The starting design is an antibody Fv set against a largely helical surface of a PerC family transcriptional regulator from Enterobacteriaceae. Every structure and every effect on binding described here comes from computation, with nothing measured at the bench.

Target: MNDAVSDDRSGKLSDAIAEQLEQKGLWRRAAGRWLVVLDGIADEKLREVVALRRNYCQRMAAGIKPDTRLSGG

Starting design: VH: EVQLVESGGGLVQPGGSLRLSCAASGFTIRKQGMHWVRQAPGKGLEWVAYILAYVGDKYYADSVKGRFTISADTSKNTAYLQMNSLRAEDTAVYYCARSPEYYDEDEEDIDGFDYWGQGTLVTVSS VL: DIQMTQSPSSLSASVGDRVTITCRASQSIHDDLAWYQQKPGKAPKLLIYSADNLQSGVPSRFSGSRSGTDFTLTISSLQPEDFATYYCQQDHNYFLTFGQGTKVEIK

A model of the two together, with the target as the first chain:
Amino acid sequence: MNDAVSDDRSGKLSDAIAEQLEQKGLWRRAAGRWLVVLDGIADEKLREVVALRRNYCQRMAAGIKPDTRLSGG
Amino acid sequence: EVQLVESGGGLVQPGGSLRLSCAASGFTIRKQGMHWVRQAPGKGLEWVAYILAYVGDKYYADSVKGRFTISADTSKNTAYLQMNSLRAEDTAVYYCARSPEYYDEDEEDIDGFDYWGQGTLVTVSS
Amino acid sequence: DIQMTQSPSSLSASVGDRVTITCRASQSIHDDLAWYQQKPGKAPKLLIYSADNLQSGVPSRFSGSRSGTDFTLTISSLQPEDFATYYCQQDHNYFLTFGQGTKVEIK
Repeated sequence: MNDAVSDDRSGKLSDAIAEQLEQKGLWRRAAGRWLVVLDGIADEKLREVVALRRNYCQRMAAGIKPDTRLSGG
Repeated sequence: EVQLVESGGGLVQPGGSLRLSCAASGFTIRKQGMHWVRQAPGKGLEWVAYILAYVGDKYYADSVKGRFTISADTSKNTAYLQMNSLRAEDTAVYYCARSPEYYDEDEEDIDGFDYWGQGTLVTVSS
Repeated sequence: DIQMTQSPSSLSASVGDRVTITCRASQSIHDDLAWYQQKPGKAPKLLIYSADNLQSGVPSRFSGSRSGTDFTLTISSLQPEDFATYYCQQDHNYFLTFGQGTKVEIK
């Protein structure tokens, strides 16, 4: 019964710097900020949540590139 | 003092292989973006590959995808570029460079490649 | 792929001249633009990061600016040591690209 509380209540899941970067569309920088947040968390459940949040930022940064050299198209 | 030192360049025939090394000192590569950038004789700069060892991220330019592999050995503080199936157009000076991927509020965020090695020449010629 | 169109390809200038080099990004990259100086036989050197921040140890005659997707490097009073090739570079995503370079030559 604590999974939603862990995700919703944590100030570490709500990092102001990372969220500001996300709002500006600076996804690569936001991914880098979530690494700092990840380093500051020992709880394995919270670490997984932060890692997933970073992975989202990384996909947004990689998905912006229209790169025929990676996918052929 | 931050230093990057490339080695492993040389003369190789088309279809051959080389492994480049980038030994870092003055910082730990694990949480930094490590890149290879090349420059063909008389030409501009071309980004080649990227690794972030901390999480295992790797990205490649289309021109080298499938032929080159970037890796890192954090215990030796060294990044590598394994180059296979080399072509004449791969002839270049290869630089390693660092990007600050880790965005820490307590440290200034410096974009771009703030440190570069001296480069190592790879010549692909029959 | 984010293309960086740099101009001019080369220019000739005298010591003391004001020099302006431009790069245009093929899409919005916000401030994710760096400028490098490269002298023959040397590695590039970072001059400007995040479009307009001067790297430590770089003389104040160098400055950067942005207007939309247009980026400018300015050297306010060219010095003999500034004759070099200059590159812009975007790092907005993980697939980095450079402009083709601008060679600044002595007139």

Numbering runs sequentially along each chain. Binder residues are marked VH or VL, and unmarked residues belong to the target.

VH Tyr54 and VH Tyr102 rest on the target's Leu35 and hydrogen bond to Asp39, which also forms a salt bridge with VH Lys31. VH Tyr103 lies across Ile17, Leu21, Gly32 and Arg33, while acidic binder side chains pair with Arg28, Arg29 and Arg54. VL Tyr94 packs against Arg28, Gln58 and Ala61, and both VH Tyr59 and VL Phe95 meet Ala62.

The first mutant, VH Y54F, leaves computed binding about where it was. Without its hydroxyl, this CDR-H2 ring gives up Asp39, but it keeps Leu35 and reaches Leu38. The added hydrophobic contact may offset the lost hydrogen bond. The starting design remains the baseline, the best so far, on which each new mutant is built.

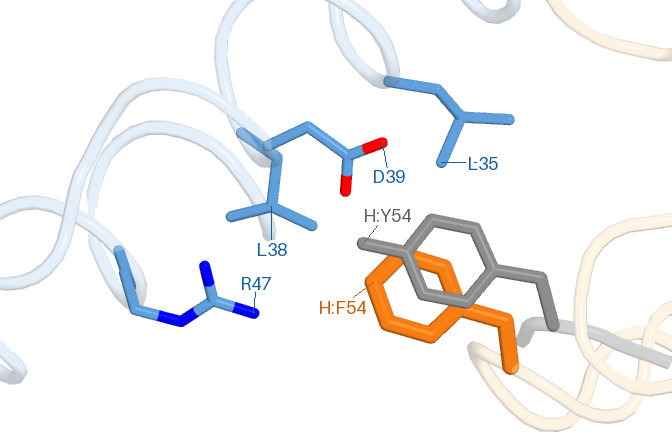
VH Y54F beside Leu35, Leu38, Asp39 and Arg47, with the old side chain in gray, the new one in orange and target residues in blue. Throughout, dashed lines are the polar contacts of just the one model drawn; some don't hold up in repeat predictions, and the text doesn't count them.

VH L52V/Y54L with VL N93G/F95W ranks worse. The model cannot place this mutant reliably, so its contacts are unknown. The swaps remove the tyrosine on Leu35 and Asp39, shorten its neighbor and alter CDR-L3 near Arg28 and Ala62, and none can be blamed individually.

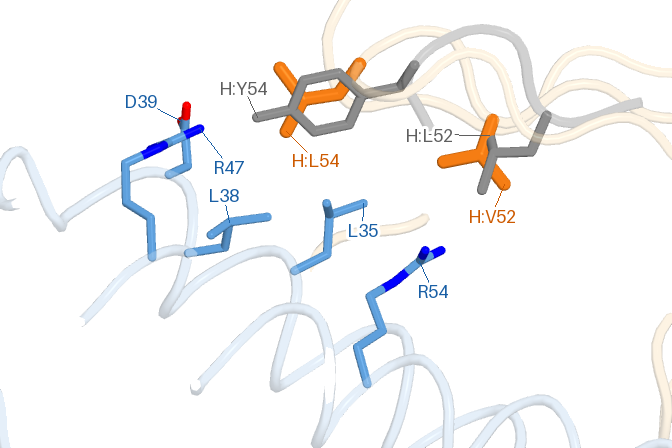
VH L52V/Y54L with Leu35, Leu38, Asp39, Arg47 and Arg54.

Computed binding also goes down for VH Y103K with VL Y94N. Two broadly packed rings are gone, and no dependable pose emerges. Lysine may be unwelcome near Arg33, and asparagine is probably too small to span Arg28, Gln58 and Ala61.

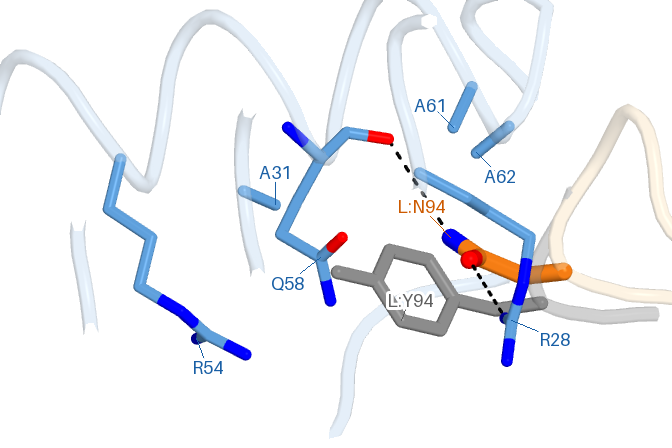
VL Y94N among Arg28, Gln58, Ala61 and Ala62.

VH Y59E is predicted to weaken binding sharply. The CDR-H2 tyrosine packed on Ala62, and with glutamate the binding mode becomes uncertain. A methyl group offers a carboxylate nothing in return for shedding water, which suggests that a negative charge is misplaced here despite the target's many arginines.

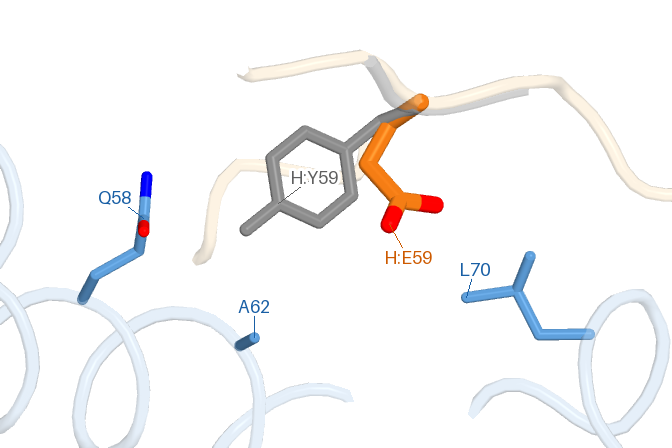
VH Y59E laid onto the earlier design's pose, near Gln58, Ala62 and Leu70.

VH V55Y ranks worse. Where valine only grazed Leu35 and Arg54, tyrosine packs on Leu35 and Leu38, but the pose shifts. Arg28 gains salt bridges, while VH Tyr54 loses its packing on Asp39, VH Tyr103 on Arg33 and VL Phe95 on Lys65. The larger ring seems to make room by unsettling established contacts.

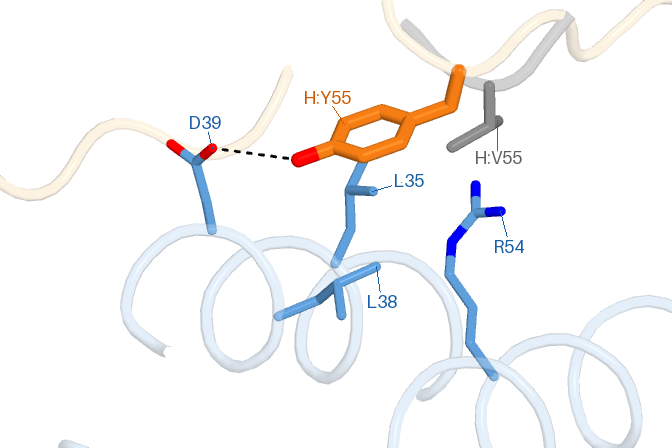
VH V55Y with Leu35, Leu38, Asp39 and Arg54.

With VL H30D, computed binding holds roughly steady. This CDR-L1 position loses its hydrogen bond to the Lys24 backbone but still touches Leu26, so that bond appears to matter little. The swap is not kept.

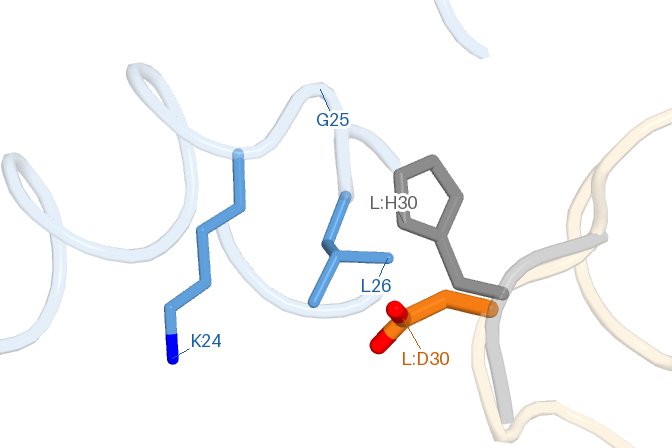
VL H30D next to Lys24, Gly25 and Leu26.

VH Y102E/Y103M with VL F95R/T97L ranks far worse. With no trustworthy pose, the explanation has to come from the old contacts. Glutamate replaces a ring that covered Leu35 and Val36 and may repel Asp39, while arginine brings positive charge toward Lys65. Either could hurt, as could the accompanying swaps.

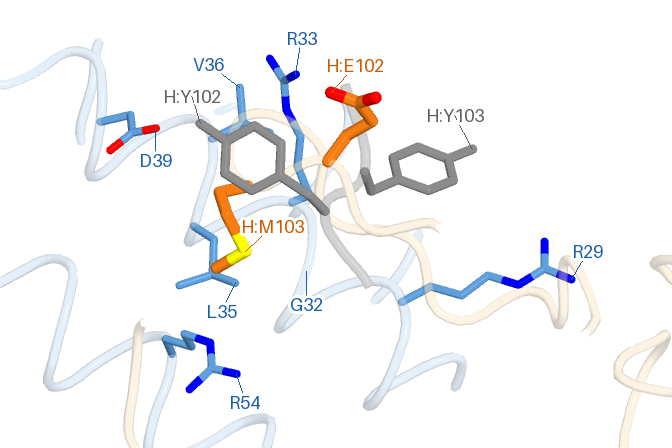
VH Y102E/Y103M laid onto the earlier design's pose, with Gly32, Arg33, Leu35, Val36 and Asp39.

VH S99T makes no real difference to the ranking. Serine and threonine both just brush Arg28 from the base of CDR-H3, leaving the extra methyl little to do. The baseline is still the starting design.

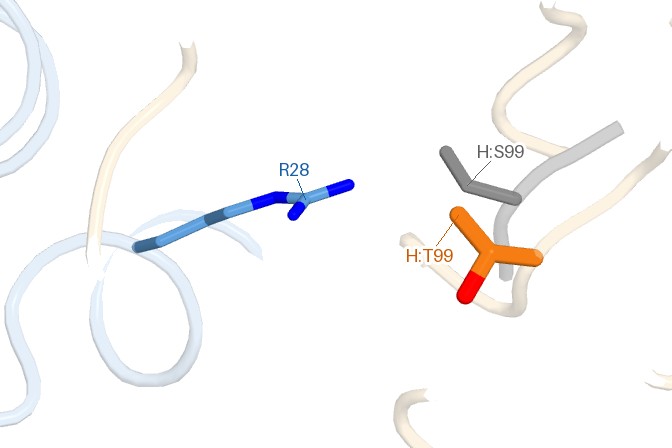
VH S99T near Arg28.

VH Y103Q/D109G/I110V with VL D91N is predicted to strengthen binding and becomes the baseline. VL Asn91 keeps the backbone hydrogen bond to Arg28 and now packs against it, and VH Asp111 gains a salt bridge to the same arginine. Yet VH Gln103 gives up the tyrosine's broad contacts, VH Gly109 loses the salt bridge to Arg29, and VH Val110 has no steady partner. The contacts do not fully explain the gain, though trimming a crowd of acidic residues may help CDR-H3 settle.

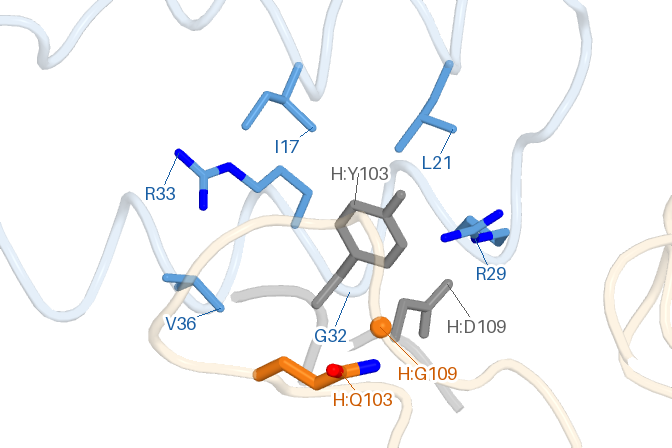
VH Y103Q/D109G with Ile17, Leu21, Arg29, Gly32, Arg33 and Val36.

Computed binding goes down with VH Y54M/D57T/D104E and VL F95W. VH Met54 preserves the packing but cannot replace the hydrogen bond to Asp39, and VH Thr57 trades the Arg54 salt bridge for a hydrogen bond to Gln58. VH Glu104 hardly engages, while VL Trp95 bonds to the Ala62 backbone. Since VH Y54F was tolerated, the lost salt bridge or the lost ring is a likelier cause than the missing hydroxyl.

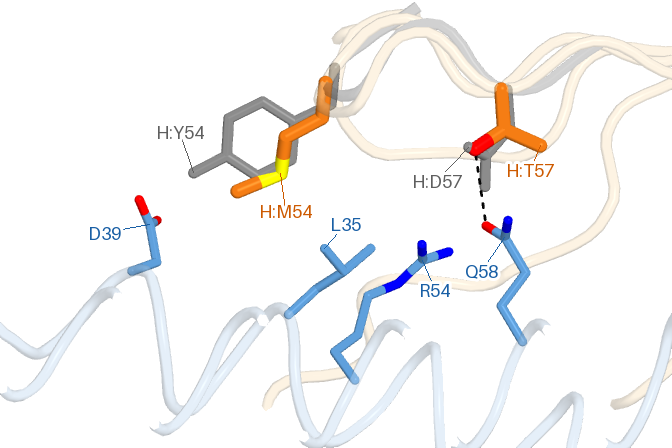
VH Y54M/D57T with Leu35, Asp39, Arg54 and Gln58.

VH L52I ranks level with the baseline and is dropped. Both isomers sit at the fringe of Arg54. VH Val55 picks up packing there while VH Tyr54 and VH Tyr59 lose some, apparently an even exchange.

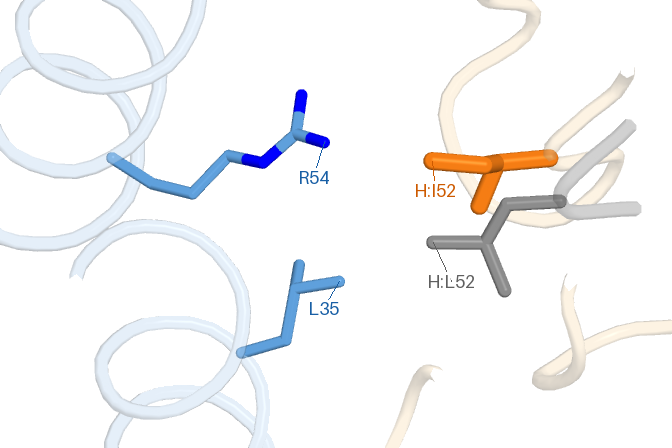
VH L52I beside Leu35 and Arg54.

VH K31H is predicted to weaken binding. The CDR-H1 lysine formed a salt bridge with Asp39, which histidine scarcely reaches. Being shorter and mostly uncharged at neutral pH, histidine probably lacks both things this partner needs.

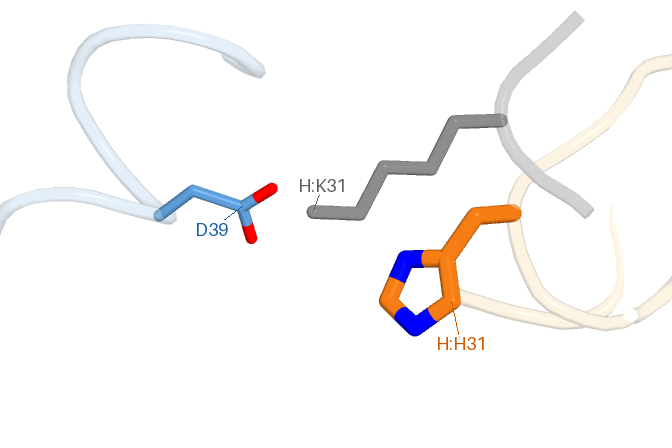
VH K31H and Asp39.

For VH D104Y/E107W, computed binding goes up, and the pair is carried forward. Aspartate only skimmed Val36, whereas VH Tyr104 packs on it and hydrogen bonds to Arg33 through its backbone. Position 107 makes no lasting contact before or after. The pose shifts, bringing VH Tyr54 to Leu38 and Arg47 and VH Val55 to Arg54, at the cost of some Arg28 contacts. Better hydrophobic coverage is a plausible reason, though neither swap is tested alone.

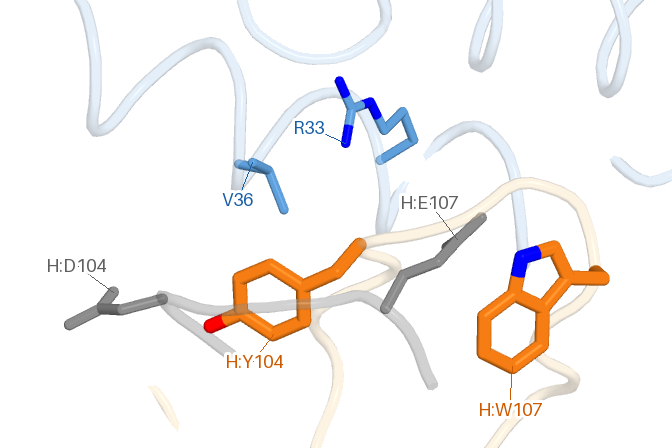
VH D104Y/E107W near Arg33 and Val36, with the old binder laid onto the new pose.

VL F95P ranks better and joins the baseline. Phenylalanine packed on Ala62, while proline has no steady contact, so the benefit looks indirect. Elsewhere, VH Tyr50 hydrogen bonds to Arg54, VH Leu52 packs on Leu35 and the VH Val55 backbone bonds to Asn55, although contacts with Gln58 and Arg28 are lost. Proline may brace CDR-L3 in a shape that lets the neighboring CDR-H2 sit closer.

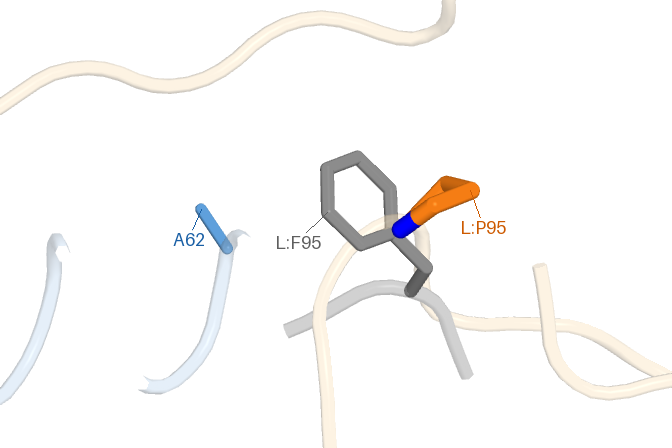
VL F95P near Ala62.

With VH L52Y, computed binding drops steeply. Tyrosine keeps Leu35 and adds packing on Arg54, and new contacts appear elsewhere. However, VH Tyr54 loses hold of Asp39 and VH Val55 no longer packs on Asn55. The ring probably crowds a space that suits leucine or isoleucine, disturbing the rest of CDR-H2.

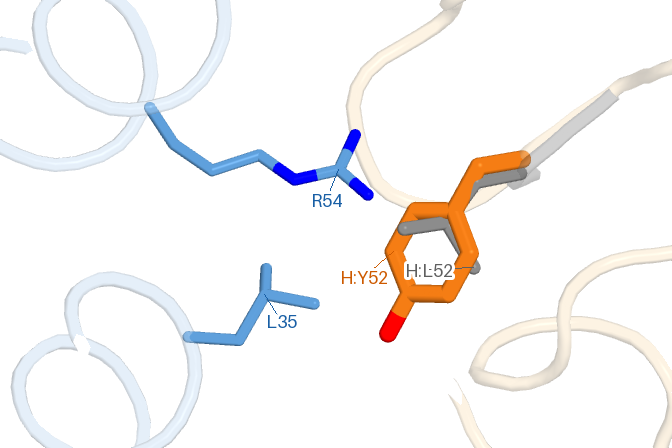
VH L52Y with Leu35 and Arg54.

VH Y102N/D106T ranks far worse. Asparagine abandons the tyrosine's packing on Leu35 and Val36 and its hydrogen bond to Asp39, and threonine loses the aspartate's contact with Ile17. VH Gln103, which in the baseline has settled against Arg29 and Gly32, also lets go. Losing the ring is the likelier cause, since it seems to seat this stretch of CDR-H3.

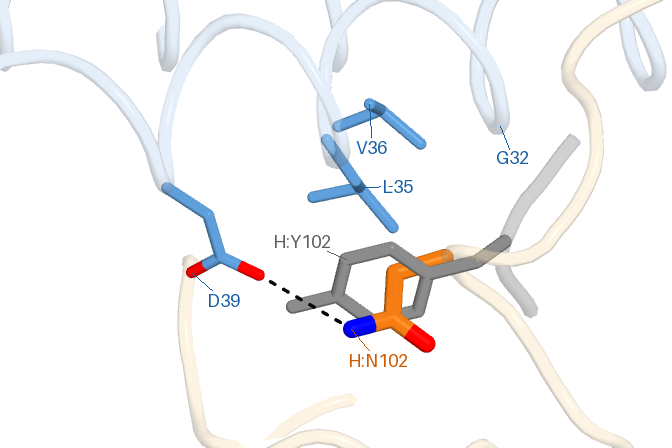
VH Y102N with Gly32, Leu35, Val36 and Asp39.

VH D57L/G109Y with VL Y94N/L96W is predicted to weaken binding greatly. The mutant has no reliable pose. It removes a salt bridge to Arg54 and a tyrosine that both packed and hydrogen bonded at Arg28, Gln58 and Ala61. It also puts bulky rings at positions that only skirted Arg28 and Arg29, and these effects cannot be separated.

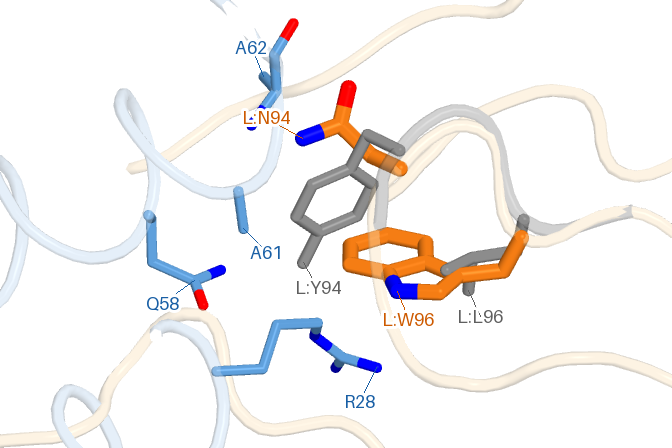
VL Y94N/L96W laid onto the earlier design's pose, with Arg28, Gln58, Ala61 and Ala62.

The best design overall carries VH Y103Q/D104Y/E107W/D109G/I110V and VL D91N/F95P. It ranks far better than the start, and its interface is modelled with confidence.

Final design: VH: EVQLVESGGGLVQPGGSLRLSCAASGFTIRKQGMHWVRQAPGKGLEWVAYILAYVGDKYYADSVKGRFTISADTSKNTAYLQMNSLRAEDTAVYYCARSPEYQYEDWEGVDGFDYWGQGTLVTVSS VL: DIQMTQSPSSLSASVGDRVTITCRASQSIHDDLAWYQQKPGKAPKLLIYSADNLQSGVPSRFSGSRSGTDFTLTISSLQPEDFATYYCQQNHNYPLTFGQGTKVEIK

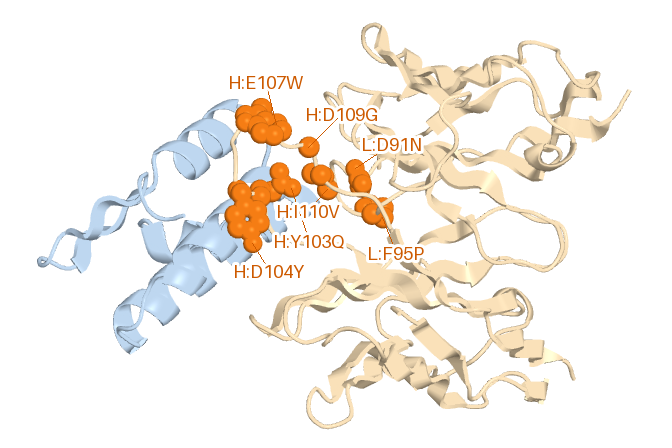
The final complex, with the target in pale blue, the binder in pale orange and side chains that differ from the start as orange spheres.

The predictions favor a binder that covers the target's Leu35, Val36 and Leu38 with aromatic rings, here tyrosines at VH 54, 102 and 104, and meets Asp39 with the long, positive side chain of VH Lys31. Around Gln58, Ala61 and Ala62, they favor tyrosines at VH 59 and VL 94, with proline at VL 95. The evidence for VH 102, VH 104 and VL 94 comes only from combined swaps.

Acidic side chains appear most useful where they have a direct partner, as VH Asp57 and VH Glu101 do in Arg54, and VL Asp32 does in Arg29. Elsewhere, the best design sheds several of them. The predictions argue against glutamate facing Ala62, against small polar or acidic replacements for VH Tyr102 and VL Tyr94, and against tyrosine at VH 52 or 55, where compact aliphatic side chains fit better.